# Reading a Decarboxylase Surface Through a Small Binder

Target, an amino acid decarboxylase from Pseudomonadota (possibly one domain of it): MALKQYGIEKFGRLIDQNIAQGHYFSGLIEAEPTLELTAPTSINIVCFRYRGDGLTAERQKALDTEIMLRLQEDGIAALSDTTVHGQHCLRVAINNHRTRRDDLDLLVRETVRLGQEISRPGVAG

Starting binder, a 90-residue minibinder: QILSVEEKQFEFPSVEEVLKAYENKAPGITLKDMLEAPPSEFEETPDGEKVLTLSNKRRKNGYLATVTVTVIKKGKKLRVEVEDKIEELQ

Backbone model:
């Protein structure tokens, strides 16, 4: 009985998945009218924000910060934040090869939902 | 209201120790990723320093804890600054 040769192709696919997931996530952001990329996507790092037309920089930062906190509290994602060219933004680094596209779909959907919920009249405005 | 602030500065030989001390406290912030980040993520100062600042925030029981990590590159030298801040939310 011959031993089967595998694993090398699987390891190659696992290494490439993080890069592909970064591009997939960037594509979701680009397709979403309420979100915007704040920096060119590099490898597996995506920087973005909730598009808050008419907000001051301070209120924009407060909105994205609340989204980040709620995503963490709801168990959806643990993000970092940063400032790029003077603009506060959320940052995702996809380092876990077990991340699925469904996880990224959920992250975008929940980011949009939270941004809309927080922006409703009678909340942060 | 800010209840506590702690700042530490590290130079290049201590980067591995900083990485270990803070990776579990600040999900989404790894010093390896910061050190390997593309030049476009870094902001350049007038003095020729290249700076990247990331933070992570956690909220519990009316308090906000922020860990902020700043990597500063100048020539062949690296400096890493870490700030731990705890604030009471209104």
């Amino acid at each position: 009985m011959a031993l089967k040769q595998y694993g090398i192709e699987k390891f190659g696919r696992l290494i490439d998945q993080n890069i592909a997931q970064g591009h997939y996530f960037s594509g979701l952001i680009e397709a979403e009218p309420t979100l915007e990329l704040t920096a060119p996507t590099s490898i597996n790092i995506v920087c973005f924000r909730y598009r808050g037309d008419g907000l001051t920089a301070e209120r924009q930062k407060a909105l994205d910060t609340e989204i980040m906190l709620r995503l963490q509290e709801d168990g959806i994602a643990a993000l970092s934040d940063t400032t790029v060219h003077g603009q506060h933004c959320l940052r995702v680094a996809i380092n876990n090869h077990r991340t699925r596209r469904d996880d990224l779909d959920l992250l975008v959907r929940e980011t949009v939902r939270l941004g809309q919920e927080i922006s409703r009249p009678g909340v942060a405005g | 209201q800010i209840l506590s602030v702690e700042e530490k500065q590290f130079e290049f030989p201590s980067v591995e120790e900083v990485l270990k001390a803070y990776e579990n406290k600040a999900p989404g912030i790894t010093l390896k990723d910061m050190l390997e980040a593309p030049p476009s993520e870094f902001e350049e100062t007038p003095d020729g320093e290249k700076v990247l600042t990331l933070s992570n925030k956690r909220r519990k029981n009316g308090y906000l804890a922020t860990v902020t990590v700043t990597v500063i590159k100048k020539g062949k030298k690296l400096r890493v600054e870490v700030e731990d801040k705890i604030e009471e939310l209104q």

## The site and the starting contacts

The site on the target combines a charged helix (Glu66, Met68, Leu69, Arg70, Gln72, Glu73), strands carrying Ile45, Cys47, Ser80 to Val84 and Arg91, and nearby loops. The starting binder meets the helix with Lys57 and Arg59 on its third strand. Its Leu54 lies against the target's Thr82 and Arg91, while Asp33 and Glu41 reach Asn95 and Arg91.

All structures and all effects on binding described here are computed by a prediction model, not measured in a laboratory. Replacements are carried forward only when they improve the prediction; otherwise the baseline stays as it is.

## The middle of the third strand

Trial 1 puts glutamine in place of Leu54 and phenylalanine in place of Arg58. Can this strand take a polar side chain at one position and an aromatic one at the other?

Prediction: the pair is expected to reduce affinity. In the baseline, Leu54 packs against the target's Thr82 and Arg91, and Arg58 only grazes Leu69 and Gln72. The new model gives no reliable placement, so no new contacts can be read. Perhaps polar glutamine replaces leucine's greasy packing poorly.

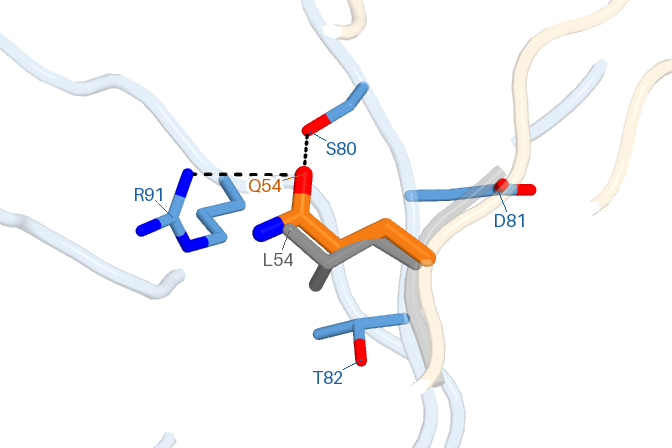
Glutamine in place of Leu54, near the target's Ser80, Asp81, Thr82 and Arg91 (old side chain gray, new one orange, target residues blue). Dashes in these pictures mark polar contacts in a single prediction; some don't hold up in repeat predictions, and the text doesn't count them.

Trial 2 puts leucine in place of Gly28 and valine in place of Leu54. Does a smaller hydrophobic side chain suit the strand?

Prediction: binding is improved, and both replacements join the baseline. Val54 keeps the packing on the target's Arg91 but not on Thr82, and Leu28 finds no lasting contact. Asn56 now bonds to Ser80 instead of the backbone of Leu79, while Ile29 and Ser55 each lose a contact. The contacts do not explain the gain.

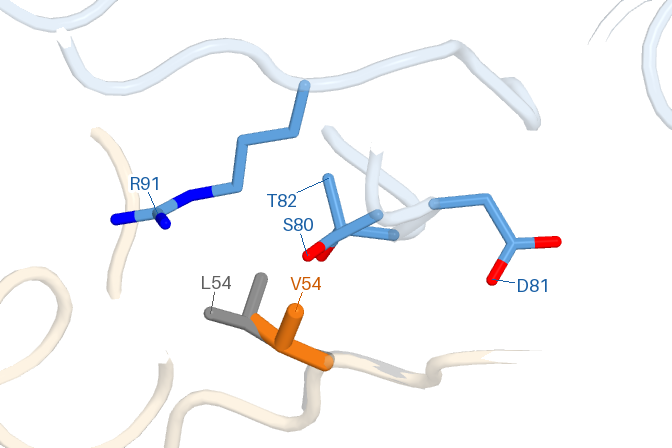
Valine in place of Leu54, near the target's Ser80, Asp81, Thr82 and Arg91.

Trial 3 puts tyrosine in place of Asp33, glutamate in place of Asn56 and arginine in place of Lys57. What do these changes of charge and size do?

Prediction: the trio is expected to reduce affinity. Tyr33 packs on the target's Ala93 and Asn95 but gives up Asp33's salt bridge with Arg91, and Glu56 loses the hydrogen bond to Ser80. Arg57 keeps the salt bridge with Asp81, yet sits near the like-charged Lys61. The lost charge pairing at position 33 may contribute.

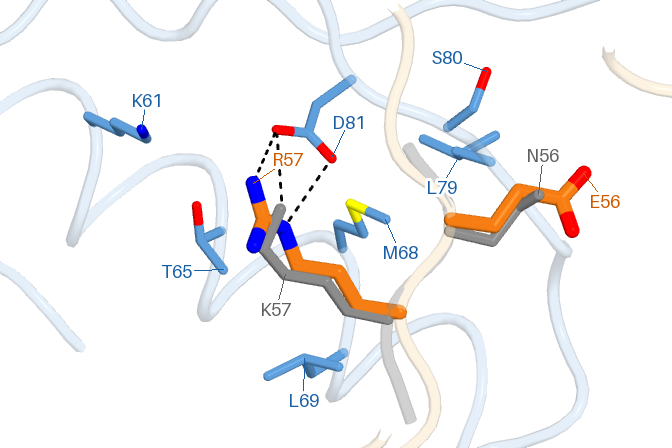
Arginine in place of Lys57 and glutamate in place of Asn56, near the target's Lys61, Thr65, Met68, Leu69, Leu79, Ser80 and Asp81.

## Helix, loop and strand together

Trial 4 puts phenylalanine in place of Lys32, phenylalanine in place of Glu41 and tyrosine in place of Lys57. Can aromatic rings replace three charged side chains?

Prediction: this combination is expected to enhance affinity, and all three replacements are carried forward. Lys32 touches nothing steadily, whereas Phe32 packs on the target's Phe11 and Ile15. Phe41 trades a salt bridge with Arg91 for packing on Ala39, Ile45 and Cys47. Tyr57 packs on Met68, Leu69 and Asp81 and hydrogen-bonds to Asp81. The added hydrophobic contact probably helps, though no single ring can be credited.

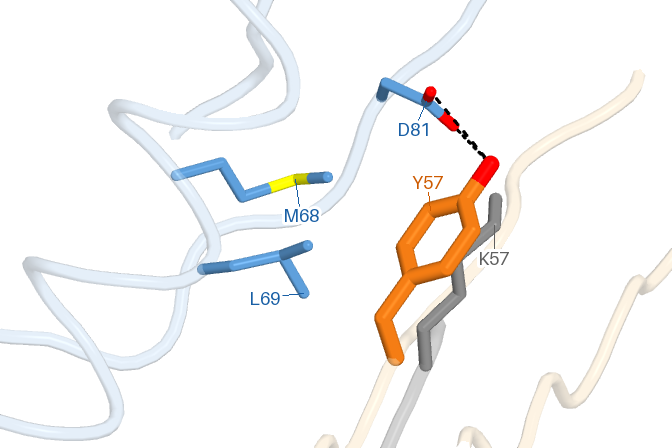
Tyrosine in place of Lys57, near the target's Met68, Leu69 and Asp81, with the old binder laid onto the new pose.

Trial 5 puts asparagine in place of Asp33 and lysine in place of Tyr57. Does the interface notice?

Prediction: binding is essentially unchanged, so the baseline stays. Asn33 exchanges a hydrogen bond to the target's Asn95 for one to Asn44, and still packs on Ile45. Lys57 regains its salt bridge with Asp81 while losing the packing on Leu69. New contacts seem to offset old ones.

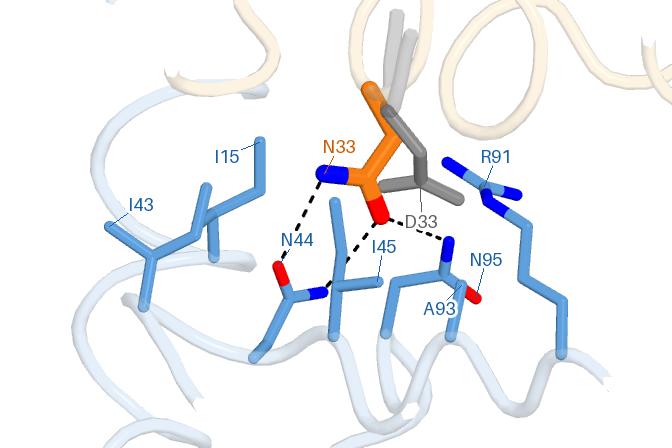
Asparagine in place of Asp33, near the target's Ile15, Ile43, Asn44, Ile45, Arg91, Ala93 and Asn95.

Trial 6 puts glutamine in place of Asn24, leucine in place of Tyr57 and lysine in place of Arg59. Is a positive charge at position 59 enough?

Prediction: binding is greatly reduced. In the baseline, Arg59 forms salt bridges with the target's Glu66 and Glu73 and packs on Leu69, while Asn24 touches nothing steadily. The new pose cannot be trusted. Leucine's inability to hydrogen-bond to Asp81 may matter, but the three changes are not separated.

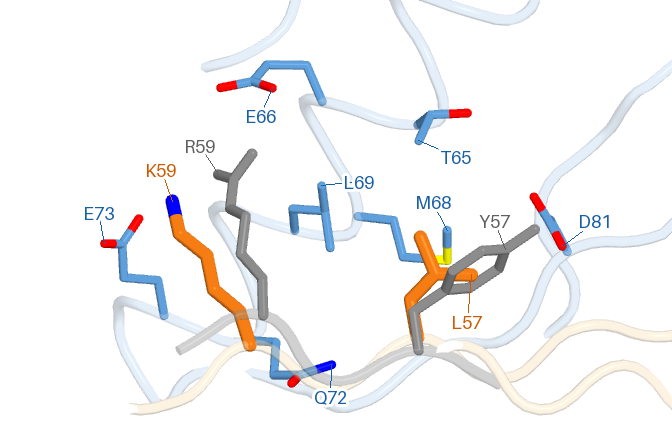
Leucine in place of Tyr57 and lysine in place of Arg59, near the target's Thr65, Glu66, Met68, Leu69, Gln72, Glu73 and Asp81.

Trial 7 puts isoleucine in place of Phe32 and glutamate in place of Phe41. Would a salt bridge serve as well as the rings?

Prediction: the two replacements are expected to reduce affinity. Glu41 does recover a salt bridge with the target's Arg91, but the packing on Ala39, Ile45 and Cys47 disappears. Ile32 merely brushes Leu3 and leaves Phe11 and Ile15. Losing two aromatic surfaces plausibly costs more than one charge pair returns.

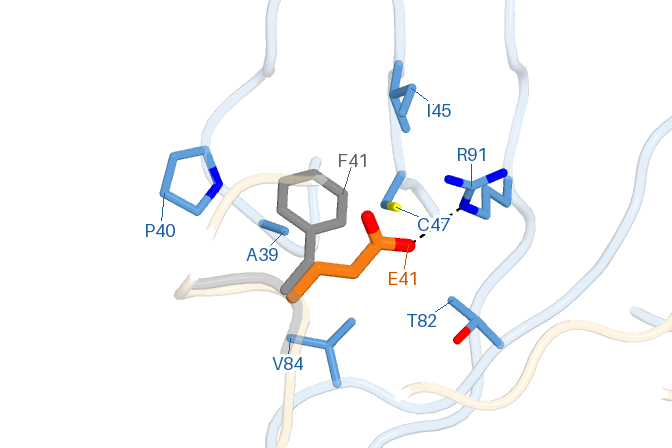
Glutamate in place of Phe41, near the target's Ala39, Pro40, Ile45, Cys47, Thr82, Val84 and Arg91.

## Around the edges of the helix

Trial 8 puts phenylalanine in place of Met34 and histidine in place of Arg58. Can these lightly used positions do more?

Prediction: affinity is expected to fall sharply. His58 packs on and hydrogen-bonds to the target's Gln72, but the backbone of Tyr57 loses its own bond to that residue. Phe34 makes no steady contact. Since Asp33 even gains contacts with Arg91, the interface list does not account for so large a loss.

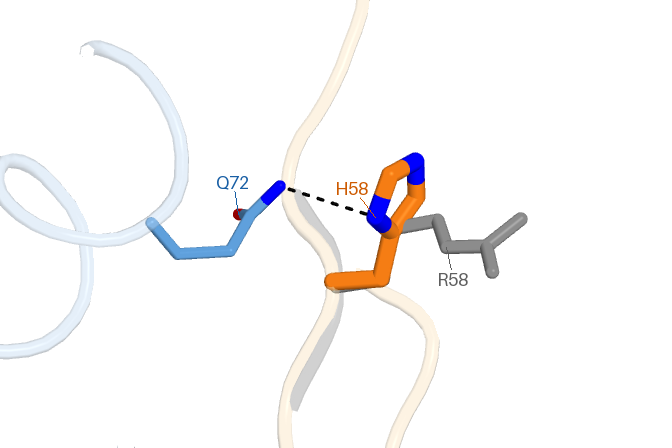
Histidine in place of Arg58, near the target's Gln72.

Trial 9 puts valine in place of Asn24, glycine in place of Leu28 and serine in place of Val54. Do extra hydrogen bonds pay for lost hydrophobic surface?

Prediction: binding is reduced. Ser54 bonds to the target's Ser80 and to the backbone of Asp81, and the backbone of Gly28 also reaches Ser80. Val54's packing on Arg91 is gone, however, and Val24 touches nothing steadily. Serine may be too small and polar to replace valine here.

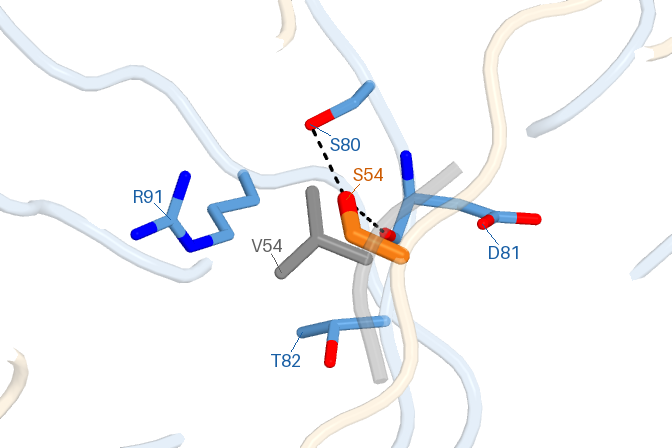
Serine in place of Val54, near the target's Ser80, Asp81, Thr82 and Arg91.

Trial 10 puts leucine in place of Ile29 and threonine in place of Glu81. Can such modest changes register?

Prediction: the pair is expected to enhance affinity, and both replacements enter the baseline. Oddly, Leu29 touches the target's Asn95 less than Ile29 does, and position 81 has no steady contact before or after. The contacts leave the improvement unexplained.

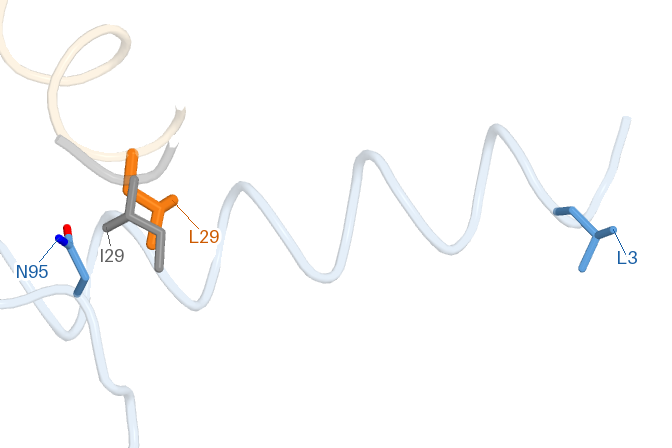
Leucine in place of Ile29, near the target's Leu3 and Asn95.

## The charged helix and the hydrophobic pocket

Trial 11 puts aspartate in place of Glu36 and phenylalanine in place of Arg59. Can a ring stand in for arginine beside the target's acidic residues?

Prediction: binding is greatly reduced, with no dependable pose. Arg59 pairs with the target's Glu66 and Glu73, whereas Glu36 only grazes Ile43. Phenylalanine carries no charge to answer those glutamates, a likely contribution to the loss.

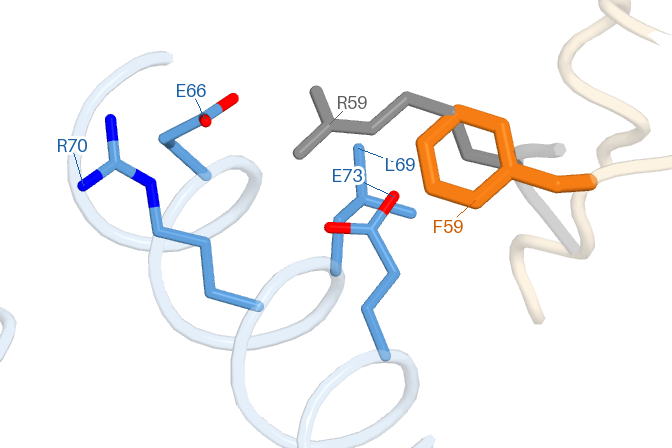
Phenylalanine in place of Arg59, near the target's Glu66, Leu69, Arg70 and Glu73, with the variant laid onto the earlier pose.

Trial 12 puts tyrosine in place of Asp33 and isoleucine in place of Phe41. Is any hydrophobic side chain good enough at position 41?

Prediction: a large drop in affinity is expected. Ile41 packs only on the target's Ser42, whereas Phe41 also covers Ala39 and Cys47. Tyr33 loses the salt bridge with Arg91 and the hydrogen bond to Asn95. Reduced packing and lost charge pairing may both count; the trial cannot divide them.

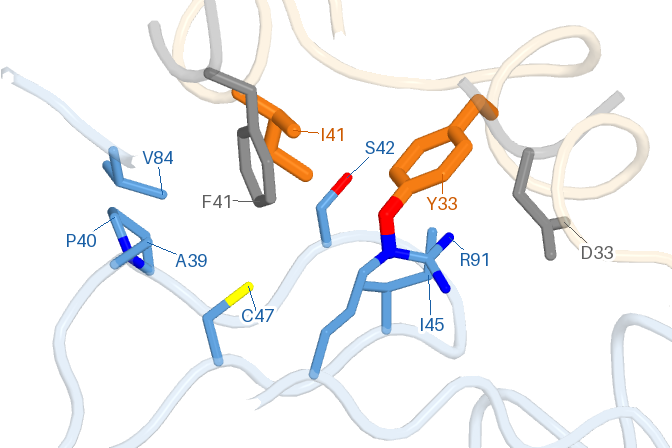
Tyrosine in place of Asp33 and isoleucine in place of Phe41, near the target's Ala39, Pro40, Ser42, Ile45, Cys47, Val84 and Arg91.

Trial 13 puts alanine in place of Phe32, isoleucine in place of Phe41 and tyrosine in place of Arg59. What remains when two rings shrink and a charge goes?

Prediction: binding is reduced by a wide margin, and the model offers no pose worth interpreting. At stake are Phe32's packing on the target's Phe11, Phe41's on Ala39, Ser42 and Cys47, and Arg59's two salt bridges. Alanine is much smaller than phenylalanine, but the blame cannot be apportioned.

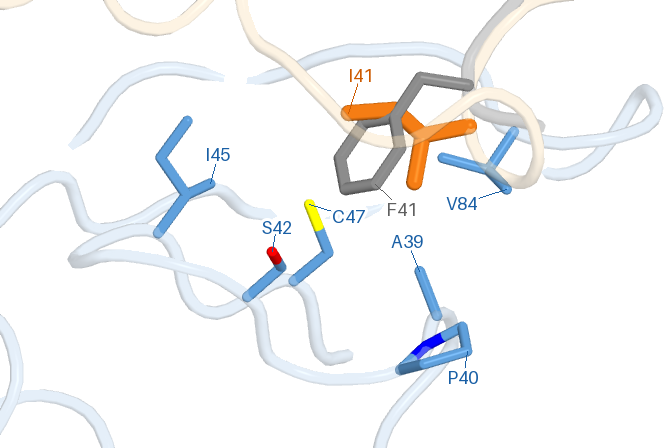
Isoleucine in place of Phe41, near the target's Ala39, Pro40, Ser42, Ile45, Cys47 and Val84.

Trial 14 puts tyrosine in place of Thr53 and leucine in place of Tyr57. Does position 57 need more than grease?

Prediction: affinity is expected to drop heavily. Leu57 still packs on the target's Met68, and its backbone still bonds to Gln72, but contact with Leu69 and Asp81 is lost. Tyr53 adds packing on Thr83, while Asp33 loses Ile45 and Arg91. Leucine's lack of a polar group may be part of the problem.

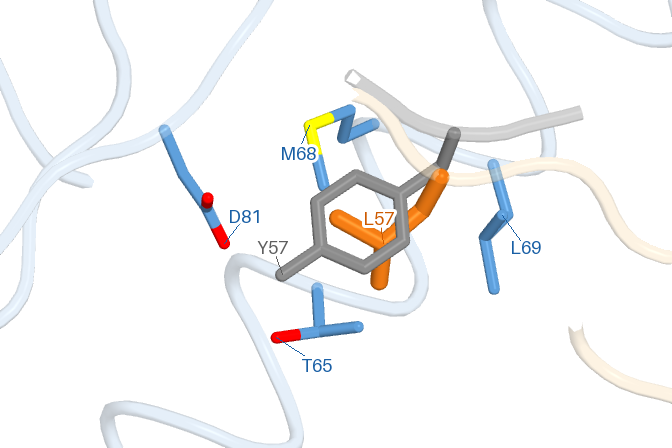
Leucine in place of Tyr57, near the target's Thr65, Met68, Leu69 and Asp81.

Trial 15 puts glutamate in place of Arg59 and isoleucine in place of Leu64. What if the charge is reversed?

Prediction: binding is reduced severely, without a reliable pose. Glutamate would bring a negative charge towards the target's Glu66 and Glu73, so repulsion is a reasonable inference. Leu64 only skims Leu69 beforehand.

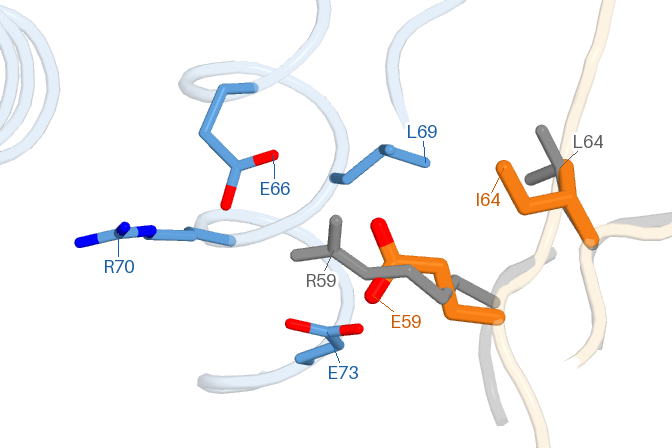
Glutamate in place of Arg59 and isoleucine in place of Leu64, near the target's Glu66, Leu69, Arg70 and Glu73, with the variant laid onto the earlier pose.

## The third strand and its neighbours again

Trial 16 puts valine in place of Thr53 and histidine in place of Tyr57. Can a smaller polar ring do tyrosine's job?

Prediction: a large loss of affinity is expected. Yet His57 keeps the hydrogen bond to the target's Asp81 and the packing on Met68, missing only Leu69, and the backbone of Val53 still bonds to Thr82. Phe32 loses Phe11. These modest shifts do not explain the scale of the result.

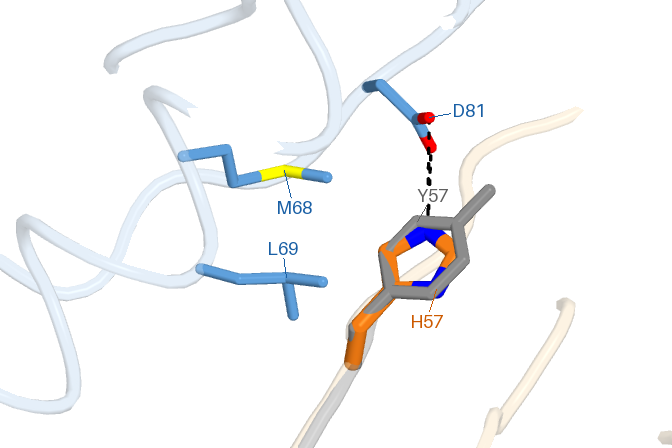
Histidine in place of Tyr57, near the target's Met68, Leu69 and Asp81.

Trial 17 puts glutamine in place of Val54 and methionine in place of Arg59. Does a long, flexible, uncharged side chain suffice at 59?

Prediction: binding is greatly reduced, and the pose is uncertain. Methionine cannot form Arg59's salt bridges with the target's Glu66 and Glu73, which may contribute. Val54's packing on Arg91 is also at risk.

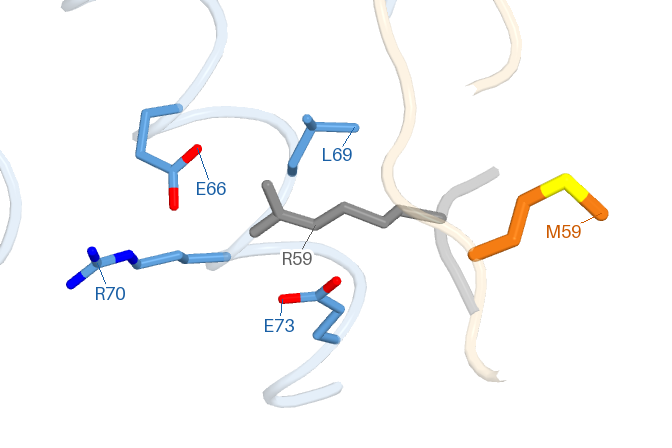
Methionine in place of Arg59, near the target's Glu66, Leu69, Arg70 and Glu73, with the variant laid onto the earlier pose.

Trial 18 puts glutamine in place of Met34, methionine in place of Ser40 and tryptophan in place of Val54. Is there room for bulk?

Prediction: affinity is expected to fall steeply, and the binder settles in a different pose. Trp54 makes no steady contact, and Gln34 makes none either. Met40 packs on the target's Phe11, while its backbone bonds to Asn95 rather than His85. Tryptophan's size may not fit where valine sits.

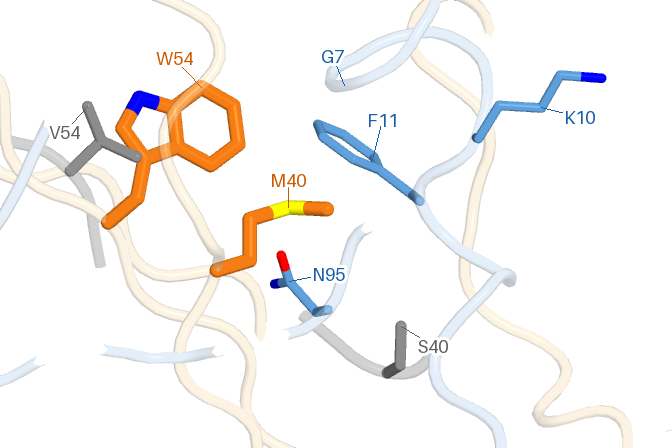
Methionine in place of Ser40 and tryptophan in place of Val54, near the target's Gly7, Lys10, Phe11 and Asn95, with the old binder laid onto the new pose.

Trial 19 puts aspartate in place of Ser55 and leucine in place of Arg59. Can the strand accept both?

Prediction: binding is reduced drastically, with no credible pose. Ser55 pairs backbone to backbone with the target's Asp81, and Arg59 holds Glu66 and Glu73. Uncharged leucine cannot supply those salt bridges, a probable but unisolated cause.

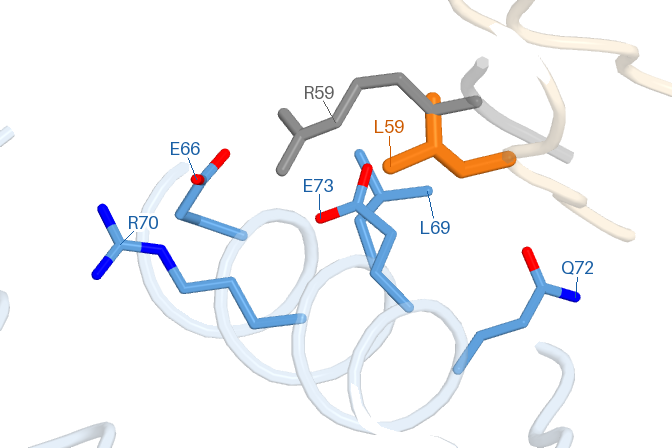
Leucine in place of Arg59, near the target's Glu66, Leu69, Arg70, Gln72 and Glu73, with the variant laid onto the earlier pose.

## The best design

The baseline set in trial 10 remains the overall best, with predicted binding far better than the start. It carries Leu28, Leu29, Phe32, Phe41, Val54, Tyr57 and Thr81.

Final binder: QILSVEEKQFEFPSVEEVLKAYENKAPLLTLFDMLEAPPSFFEETPDGEKVLTVSNYRRKNGYLATVTVTVIKKGKKLRVTVEDKIEELQ

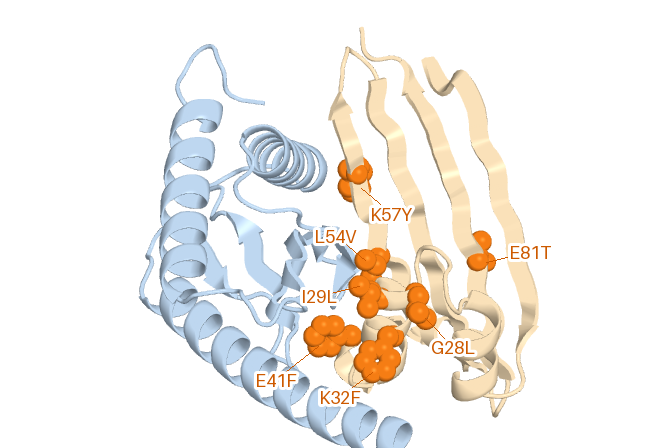
The whole final complex, target pale blue and binder pale orange, with side chains that differ from the start as orange spheres.

## What this target wants from a binder

The predictions favor arginine at binder position 59, facing the target's Glu66 and Glu73. Lysine, phenylalanine, tyrosine, glutamate, methionine and leucine all accompany large predicted losses, though never alone.

They favor phenylalanine at 32 and 41, against the target's Phe11 and its Ala39, Ser42 and Cys47. Smaller or charged substitutes there belong to weaker combinations. Valine looks best at 54; glutamine, serine and tryptophan all appear in losing sets.

At 33, aspartate suits Arg91 and Asn95. Asparagine is tolerated in one pair, while tyrosine appears in two predicted losses. At 57, tyrosine or perhaps lysine can engage Asp81; leucine and histidine accompany large losses, and histidine shows that keeping that hydrogen bond is not sufficient.

Finally, the predictions favor leaving Thr53, Ser55 and Ser40 alone, since their backbones bond to the target, and advise caution at Met34 and Arg58 despite their slight contacts. Most of these lessons come from combined replacements, so single replacements would be the clearest next test.